The target is a DUF488 domain-containing protein from a marine sediment metagenome, with this sequence: MILEGYFAKINDYTEDELKLCVASSYPFFVKKGRMTHFPSLAPSEELLRGYKAGEVTWEQYTDKFTDEMRRWMSKQSLKWLKQRDKVGDMIRLLCYERADDRKCHRFLLLDILNSMEDE

The starting design is a 63-residue minibinder: QDDFDEYDMENFIEFFKEMPEDLQELEELFREEGPGKKRVKIIKIFLDIYNYFYNQFKEVLEA

Backbone model:
């Protein structure tokens, strides 16, 4: 089962799940070892900056982020996650954004994983 | 199938550079708190990640 969350709530999640940091930088306020860093699942700094500056719409961001996830390391990370989900492992994808409006790449990652075929 | 370029190589290398530091922090935690079922599981997951990505990269080299 692949779940989502954000760093500020990390102490509220169960200890039985694997926690992945899907931000480009590991947060300084989370002790190393609490999360496994997967920076290949984060948006490029350029794309995120463009979105935050209002230069890129959410729809454009979605398309561009999905393109970025086609790179080799990102693709392998998604395939690995898909295999873990298939075998019943509990994994939570964590990033900085609370994203009450669900406009965060961690939700796009869930959409991508749900659309992937098992191979 | 997949193109593998210098950017992909840099990401792969950076990913593997971080793993030894994570393992070192886990070892220190084991020394302070002792081994537990959760810590053994975490180590097994790190080994699975390492083996998975190594094998995927090995396929690129052998293509």
């Amino acid at each position: 089962m692949i779940l989502e969350g954000y760093f500020a709530k990390i102490n509220d999640y169960t200890e039985d799940e694997l926690k992945l940091c899907v931000a480009s930088s590991y947060p300084f306020f989370v002790k190393k070892g609490r999360m496994t860093h997967f920076p290949s699942l984060a948006p490029s700094e350029e794309l995120l900056r463009g979105y935050k500056a209002g230069e890129v719409t959410w729809e454009q961001y979605t398309d561009k982020f999905t393109d970025e996830m086609r790179r080799w390391m990102s693709k392998q990370s998604l395939k690995w996650l898909k295999q873990r989900d298939k075998v019943g492992d509990m994994i939570r994808l964590l990033c900085y954004e609370r994203a009450d409006d669900r406009k965060c790449h961690r939700f796009l990652l869930l959409d991508i994983l749900n659309s992937m075929e098992d191979e | 199938q997949d193109d593998f370029d210098e950017y992909d190589m840099e990401n792969f290398i950076e990913f593997f550079k971080e793993m030894p530091e994570d393992l070192q922090e886990l070892e220190e935690l084991f020394r302070e708190e002792g081994p537990g079922k959760k810590r053994v599981k975490i180590i097994k997951i790190f080994l699975d990640i390492y083996n998975y990505f190594y094998n995927q990269f090995k396929e690129v080299l052998e293509a």

The binder lays two helices across a mixed surface. One side of the site is a helical stretch of the target, with greasy Trp72, Met73 and Trp80 among polar Gln76 and basic Lys75, Lys79 and Arg84; target Arg71 sits in a loop there. The other side includes the target's loop from Lys31 to Ser40, its acidic Glu15 to Glu17, and Leu18 on a strand.

Every structure and outcome here is computed, and none has been checked by experiment. Each variant is built on and compared with the working design, the best one so far.

## Variant 1: position 46

Following p.Phe46Met, the complex shows essentially unchanged predicted binding. In the binder's second helix, Phe46 rests against target Thr36, whereas the flexible methionine reaches target Leu18. One nonpolar contact replaces another, which may explain the draw, and Phe46 stays.

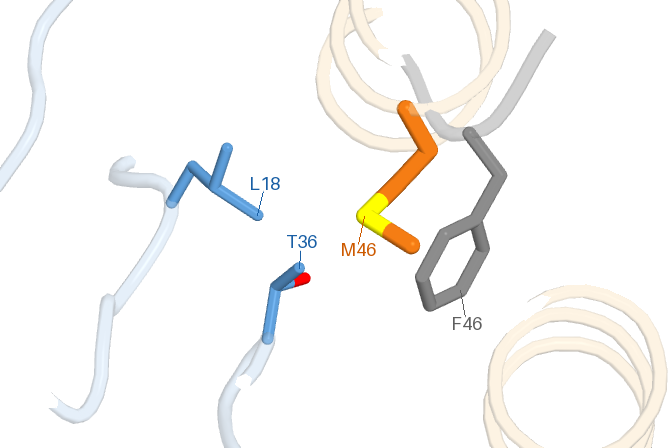
The p.Phe46Met site with target Leu18 and Thr36, showing the old side chain in gray, the new in orange and target residues in blue. In every panel, a dashed line is a polar contact in that particular model; some don't hold up in repeat predictions, and the text doesn't count them.

## Variant 2: positions 7 and 11

The pair p.Tyr7Arg + p.Asn11Met likely makes a tighter binder. Both lie in the first helix. Met11 keeps the asparagine's contact with target Met73 and adds Ser40, plausibly a better match for a greasy neighbor. Arg7 lies against target Arg71 as the tyrosine did, despite their like charges. Neither can be credited separately, and both enter the working design.

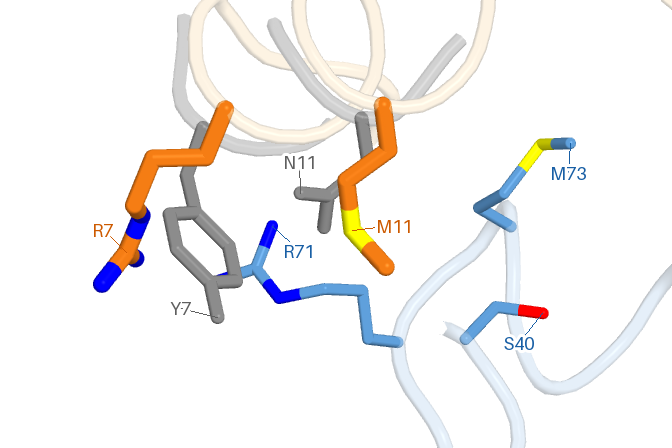
The p.Tyr7Arg + p.Asn11Met sites with target Ser40, Arg71 and Met73.

## Variant 3: position 52

In the model, p.Tyr52Phe seems favorable to binding. Tyr52, in the second helix, touches target Gln76 and Trp80; phenylalanine keeps both and also meets Lys79 and Gln83. Without its hydroxyl, the ring may settle more easily among the tryptophan and the carbon stems of these long side chains. Phe52 is carried forward.

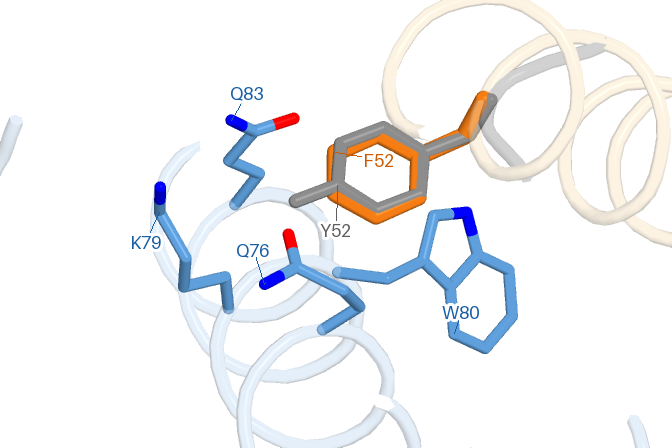
The p.Tyr52Phe site with target Gln76, Lys79, Trp80 and Gln83.

## Variant 4: position 25

After p.Glu25Tyr, the modelled interface is about as stable as before. This first-helix position trades contact with target Lys32 for Lys31, Gly33 and Arg34. Binder Glu28 gains a salt bridge to target Lys31, but binder Glu21 loses one to Lys32. The changes appear to cancel, and the working design keeps Glu25.

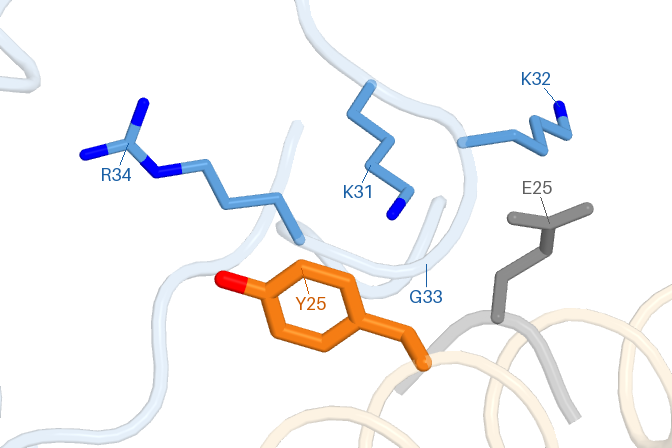
The p.Glu25Tyr site with target Lys31, Lys32, Gly33 and Arg34.

## Variant 5: positions 3, 42 and 45

Predicted binding by p.Asp3Glu + p.Ile42Ala + p.Ile45Leu trails that of the working design. Near the binder's N-terminus, Glu3 loses the aspartate's salt bridge to target Lys75. In the second helix, Ala42 gives up isoleucine's contacts with target Asp16, Glu17 and Leu18, while Leu45 keeps Leu18 and Trp80 but drops Asp89. Any of these losses could contribute, and the set is discarded.

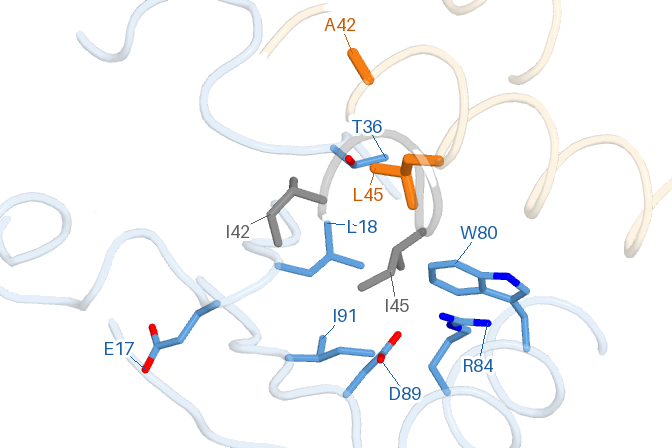
The p.Ile42Ala and p.Ile45Leu sites with nearby target residues, including Glu17, Leu18, Trp80 and Asp89.

## Variant 6: positions 4, 46 and 52

For p.Phe4Leu + p.Phe46Gln + p.Phe52Gln, the prediction is a large loss of affinity. The binder can no longer be placed reliably, so its new contacts are unknown. The old rings met target Trp72, Thr36 and the Trp80 patch, respectively. Removing them together may strip too much nonpolar surface, and all three stay.

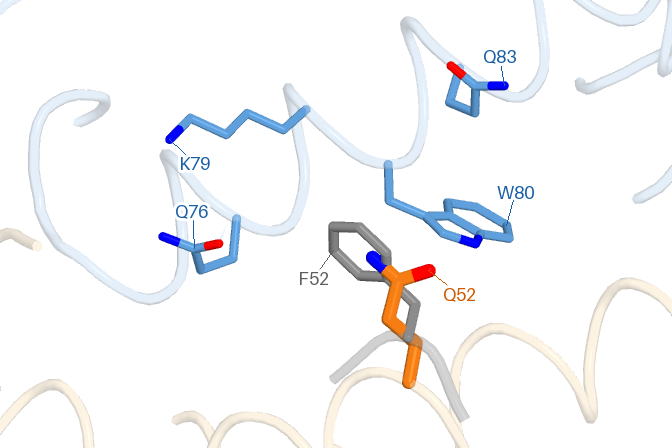
The p.Phe52Gln site with target Gln76, Lys79, Trp80 and Gln83.

## Variant 7: positions 4, 25 and 56

Following p.Phe4Met + p.Glu25Tyr + p.Gln56Ala, the complex shows improved predicted binding. Met4, in the N-terminal loop, preserves contact with target Trp72, and Tyr25 again meets target Lys31, Gly33 and Arg34. Ala56, in the second helix, still touches target Trp72 and Gln76 but loses a hydrogen bond to the latter. Since Tyr25 alone made little difference, the gain may come from the other mutations or the combination. All three are adopted.

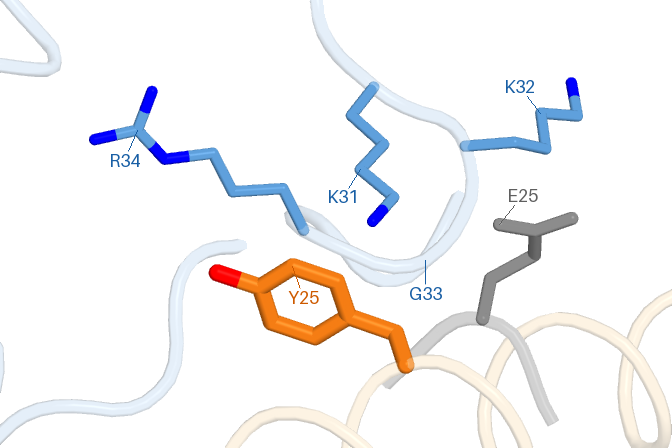
The p.Glu25Tyr site with target Lys31, Lys32, Gly33 and Arg34.

## Variant 8: position 52

Introducing p.Phe52Asn likely makes a looser binder. The short, polar asparagine retains only target Trp80, losing Gln76, Lys79 and Gln83. This single change suggests that the patch needs a broad nonpolar side chain to span it. Phe52 remains.

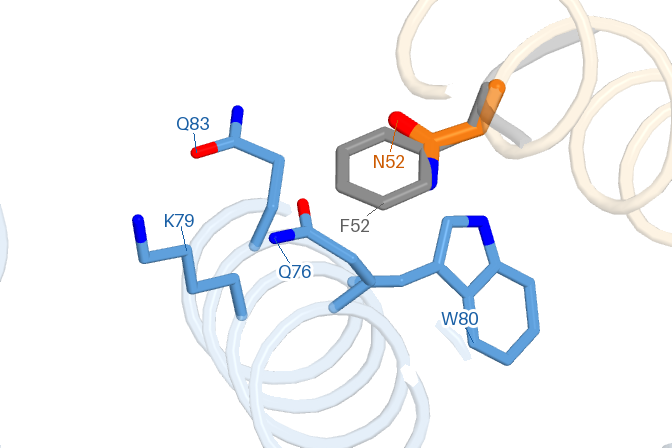
The p.Phe52Asn site with target Gln76, Lys79, Trp80 and Gln83.

## Variant 9: position 1

In the model, p.Gln1Asn seems inconsequential for binding. Either amide only grazes target Arg70, Trp72 and Lys75, so shortening this terminal side chain probably has little to disturb. The working design keeps Gln1.

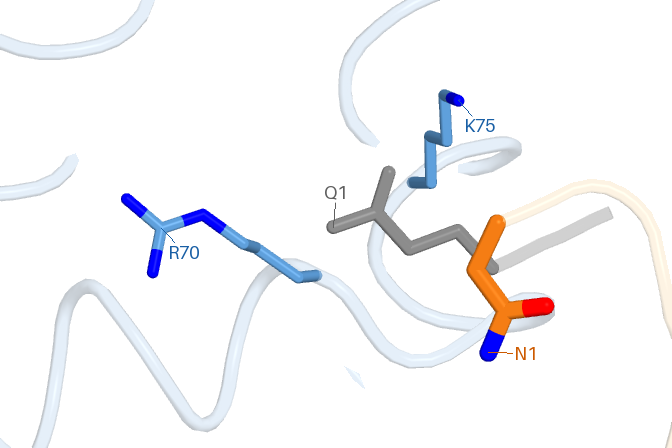
The p.Gln1Asn site with target Arg70 and Lys75.

## Variant 10: positions 21, 48 and 52

After p.Glu21Val + p.Asp48His + p.Phe52Leu, the modelled interface is far less stable, and no trustworthy arrangement emerges. In the working design, first-helix Glu21 touches target Lys32, while second-helix Asp48 hydrogen-bonds to target Trp80 and forms a salt bridge with Arg84. Histidine lacks that negative charge, and leucine offers the Trp80 patch less surface than Phe52. The blame cannot be divided, and none is kept.

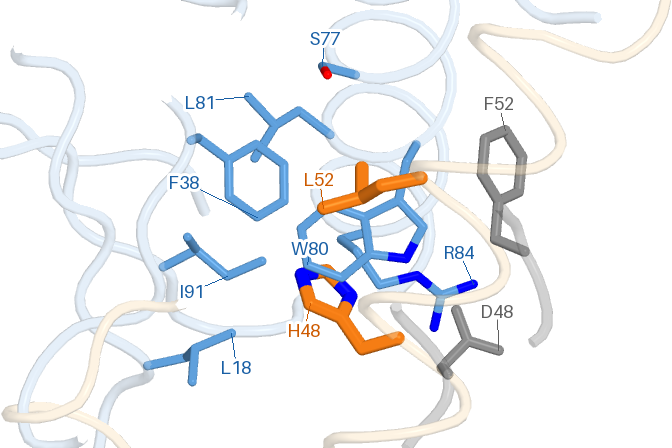
The p.Asp48His and p.Phe52Leu sites, laid onto the earlier design's pose, with target residues including Phe38, Trp80 and Arg84.

## Variant 11: position 8

Predicted binding by p.Asp8Ser falls below that of the working design. Asp8, in the first helix, forms a salt bridge with target Arg71 and a hydrogen bond to the Met73 backbone. Serine bonds to the backbone of both Trp72 and Met73 but loses Arg71. The charge pairing appears to be worth more than the added hydrogen bond, so Asp8 stays.

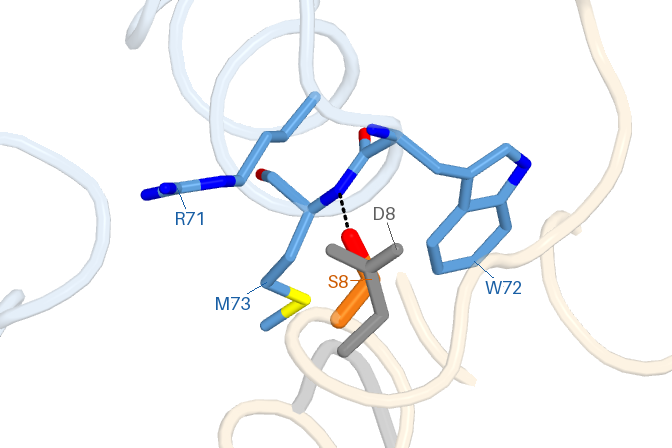
The p.Asp8Ser site with target Arg71, Trp72 and Met73.

## Variant 12: positions 3, 45 and 49

For p.Asp3Leu + p.Ile45Arg + p.Ile49Val, the prediction is a loss of affinity. Position 3 skims target Trp72 either way, and second-helix Val49 retains target Phe38 and Trp80. Arg45 leaves target Trp80 and Asp89 for Leu18 and the Asp16 backbone, while binder Lys38 loses its salt bridge to Asp16. That rearrangement is a possible cause, though untested alone. The set is dropped.

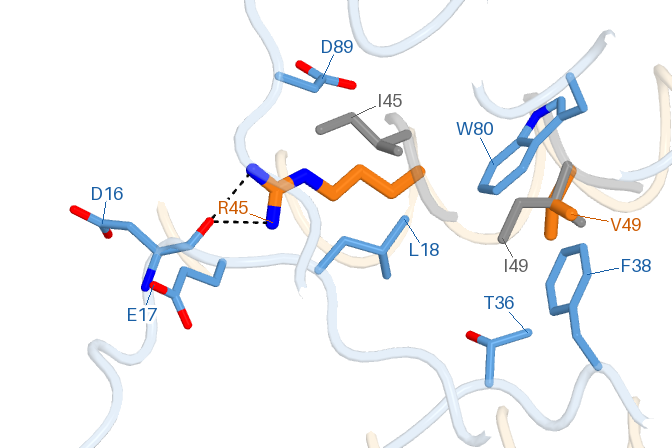
The p.Ile45Arg and p.Ile49Val sites with target residues including Asp16, Leu18, Phe38, Trp80 and Asp89.

## Variant 13: positions 3, 21 and 48

Following p.Asp3Asn + p.Glu21Gln + p.Asp48Tyr, predicted binding is severely impaired, and the model finds no dependable placement. Three negative charges vanish from a binder that faces many basic residues. As in variant 10, both Glu21, beside target Lys32, and Asp48, bonded to target Trp80 and Arg84, are replaced. Those bonds make Asp48 the stronger suspect, without proving the case. The working design is unchanged.

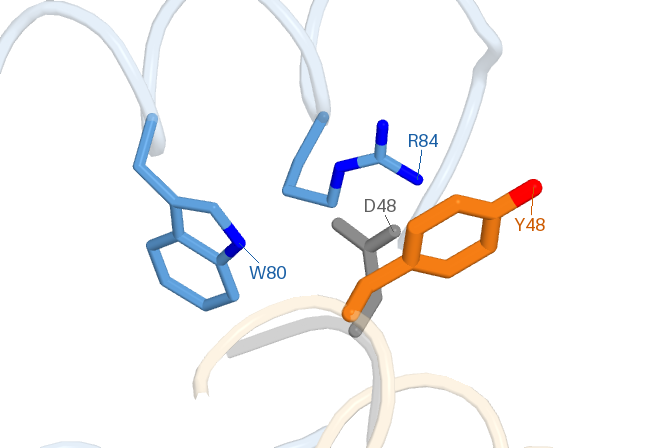
The p.Asp48Tyr site with target Trp80 and Arg84.

## Variant 14: position 49

Introducing p.Ile49Ala likely makes a tighter binder. Alanine keeps target Trp80 but loses Phe38, and binder Ile45 newly reaches target Ile91. The contacts do not readily explain the gain; a small residue that favors helices may let this one sit more comfortably. Ala49 joins the working design.

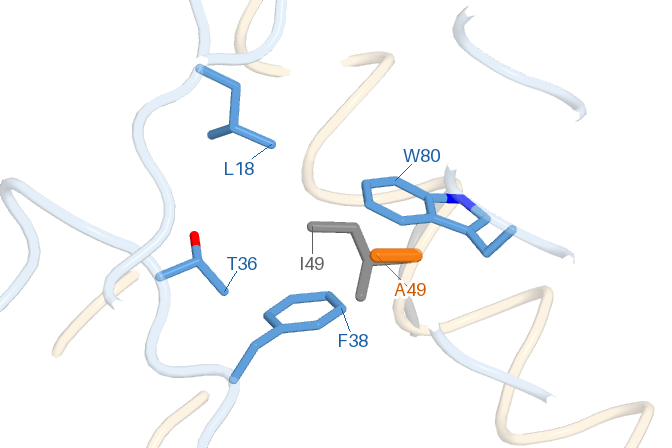
The p.Ile49Ala site with target Leu18, Thr36, Phe38 and Trp80.

## Variant 15: positions 37, 46 and 50

In the model, p.Lys37Gln + p.Phe46His + p.Tyr50Met seems favorable to binding. All lie in the second helix, where positions 37 and 50 make no lasting contact with the target before or after. Phe46 by now only brushes target Leu18 and Thr36, whereas histidine hydrogen-bonds to Thr36, as does binder Asp22 in this variant. A polar ring plausibly suits that threonine, although His46 is not tested alone. All three are carried forward.

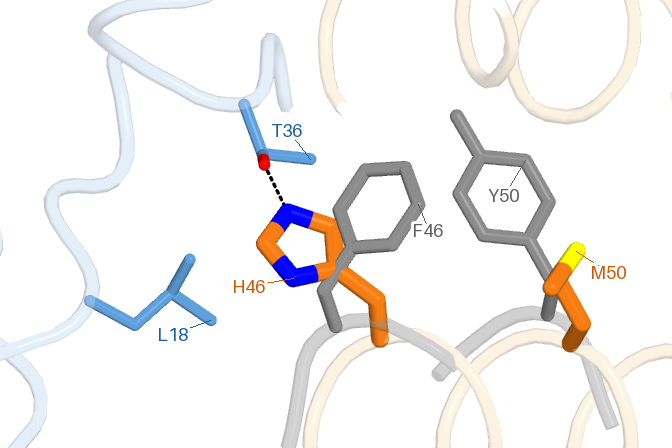
The p.Phe46His and p.Tyr50Met sites with target Leu18 and Thr36.

## Variant 16: positions 5 and 12

After p.Asp5Asn + p.Phe12Met, the modelled interface is less stable. First-helix Met12 keeps target Met73 and adds Trp72. In the N-terminal loop, however, Asn5 loses the salt bridge to target Arg71, and binder Arg7 and Asp8 also let go of that arginine. This echoes variant 11 and points tentatively to the missing charge. Neither mutation is kept.

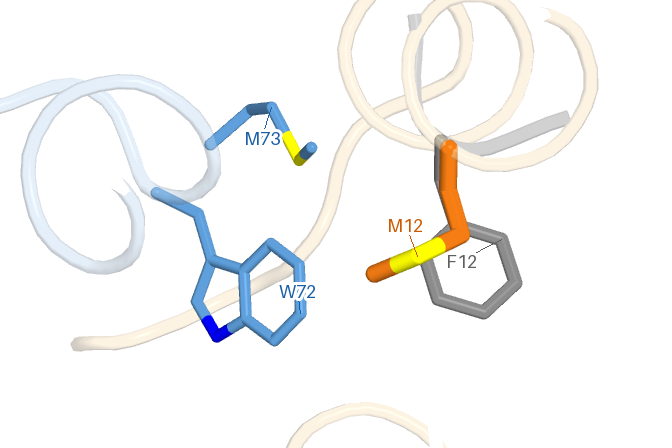
The p.Phe12Met site with target Trp72 and Met73.

## Variant 17: positions 1 and 12

Predicted binding by p.Gln1Asn + p.Phe12Tyr resembles that of the working design. Gln1 now touches target Arg71 and hydrogen-bonds through its backbone to Arg70 and Lys75; Asn1 loses these contacts. Tyr12 keeps target Met73 and adds Trp72. The effects may offset each other or both be small, and neither mutation is adopted.

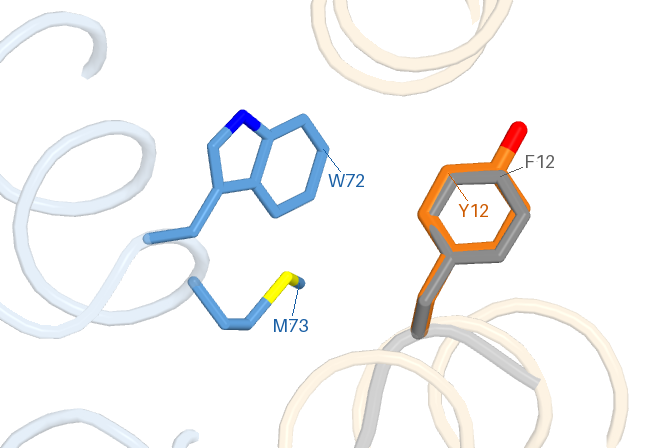
The p.Phe12Tyr site with target Trp72 and Met73.

## Variant 18: position 45

For p.Ile45Leu, the prediction is no real change in affinity. Leucine retains target Asp89 and exchanges Trp80 for Leu18. Either branched hydrocarbon seems adequate, which hints that the other mutations caused the loss in variant 5, although the background has changed since. Ile45 stays.

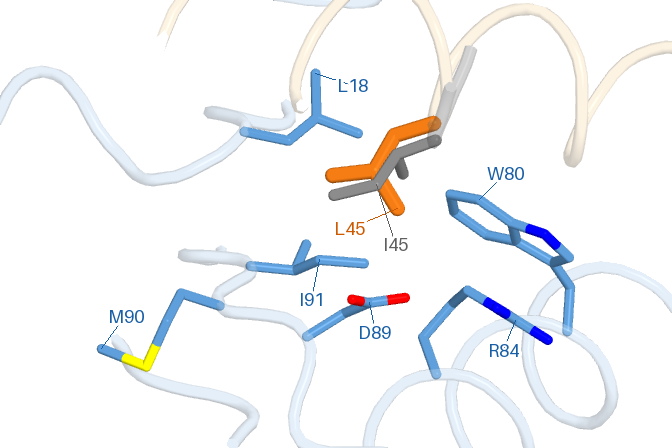
The p.Ile45Leu site with target residues including Leu18, Trp80, Asp89 and Ile91.

## Variant 19: positions 1 and 22

Following p.Gln1Asn + p.Asp22Val, the complex shows improved predicted binding. Asn1 keeps only the backbone hydrogen bond to target Lys75. First-helix Val22 gives up the aspartate's bond to target Thr36 and sits lightly by Gly33, Met35 and Thr36. Binder Phe15 and Glu18 now contact Thr36, and Glu18 bonds to the backbone of target His37. Since Asn1 brought no gain earlier, Val22 is the likelier contributor, perhaps by letting its neighbors settle against this loop. Both are kept.

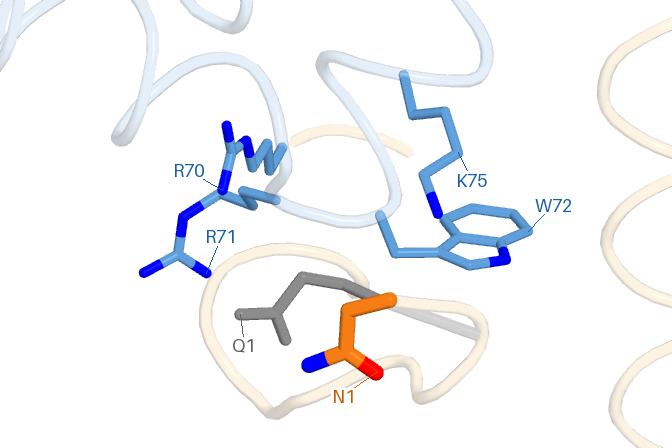
The p.Gln1Asn site with target Arg70, Arg71, Trp72 and Lys75.

## What the target wants

Variant 19 is the best design overall, with a confidently modelled interface and predicted binding far better than that of the starting design. Its sequence is: NDDMDERDMEMFIEFFKEMPEVLQYLEELFREEGPGQKRVKIIKIHLDAMNFFYNAFKEVLEA

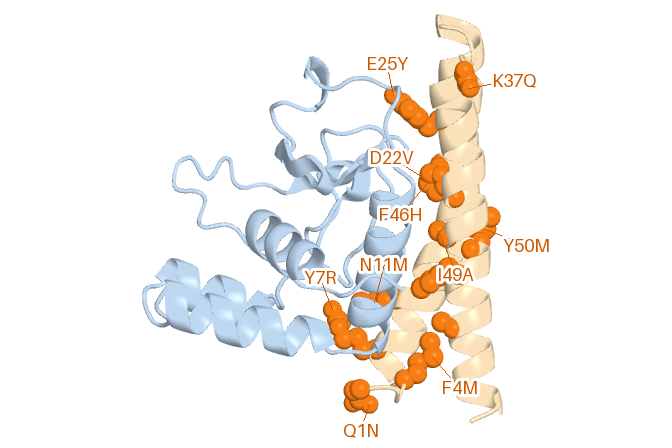
The final complex, with the target in pale blue, the binder in pale orange and side chains that differ from the start as orange spheres.

The predictions favor nonpolar cover for the target's tryptophans and Met73. Around target Trp80, the best-supported choices are phenylalanine at binder position 52 and alanine at 49, with isoleucine or leucine at 45. Binder Met4, Ala56 and Val60 cover target Trp72, while Met11, Phe12 and Phe53 meet Met73. Binder Phe15 and Phe53 also contact target Phe38, though neither is varied.

They also favor acids opposite the target's arginines: binder Asp5 and Asp8 for Arg71, and Asp48 for Arg84 and the neighboring Trp80. Only Asp8 is tested alone. Near target Thr36, the preferred combination has hydrogen-bonding histidine at binder position 46 and valine at 22, each of which arrived with other mutations. Binder positions 1 and 25 appear more forgiving.

The changes to avoid, by these predictions, are a small polar residue at binder position 52, neutralizing the acids that face Arg71, and removing several interface rings or acids at once. Alanine at 42 and arginine at 45 are also suspect. Extra contacts alone are a poor guide: Tyr25 by itself reaches more of the target without a predicted gain, while Ala49 touches less and is predicted to bind better.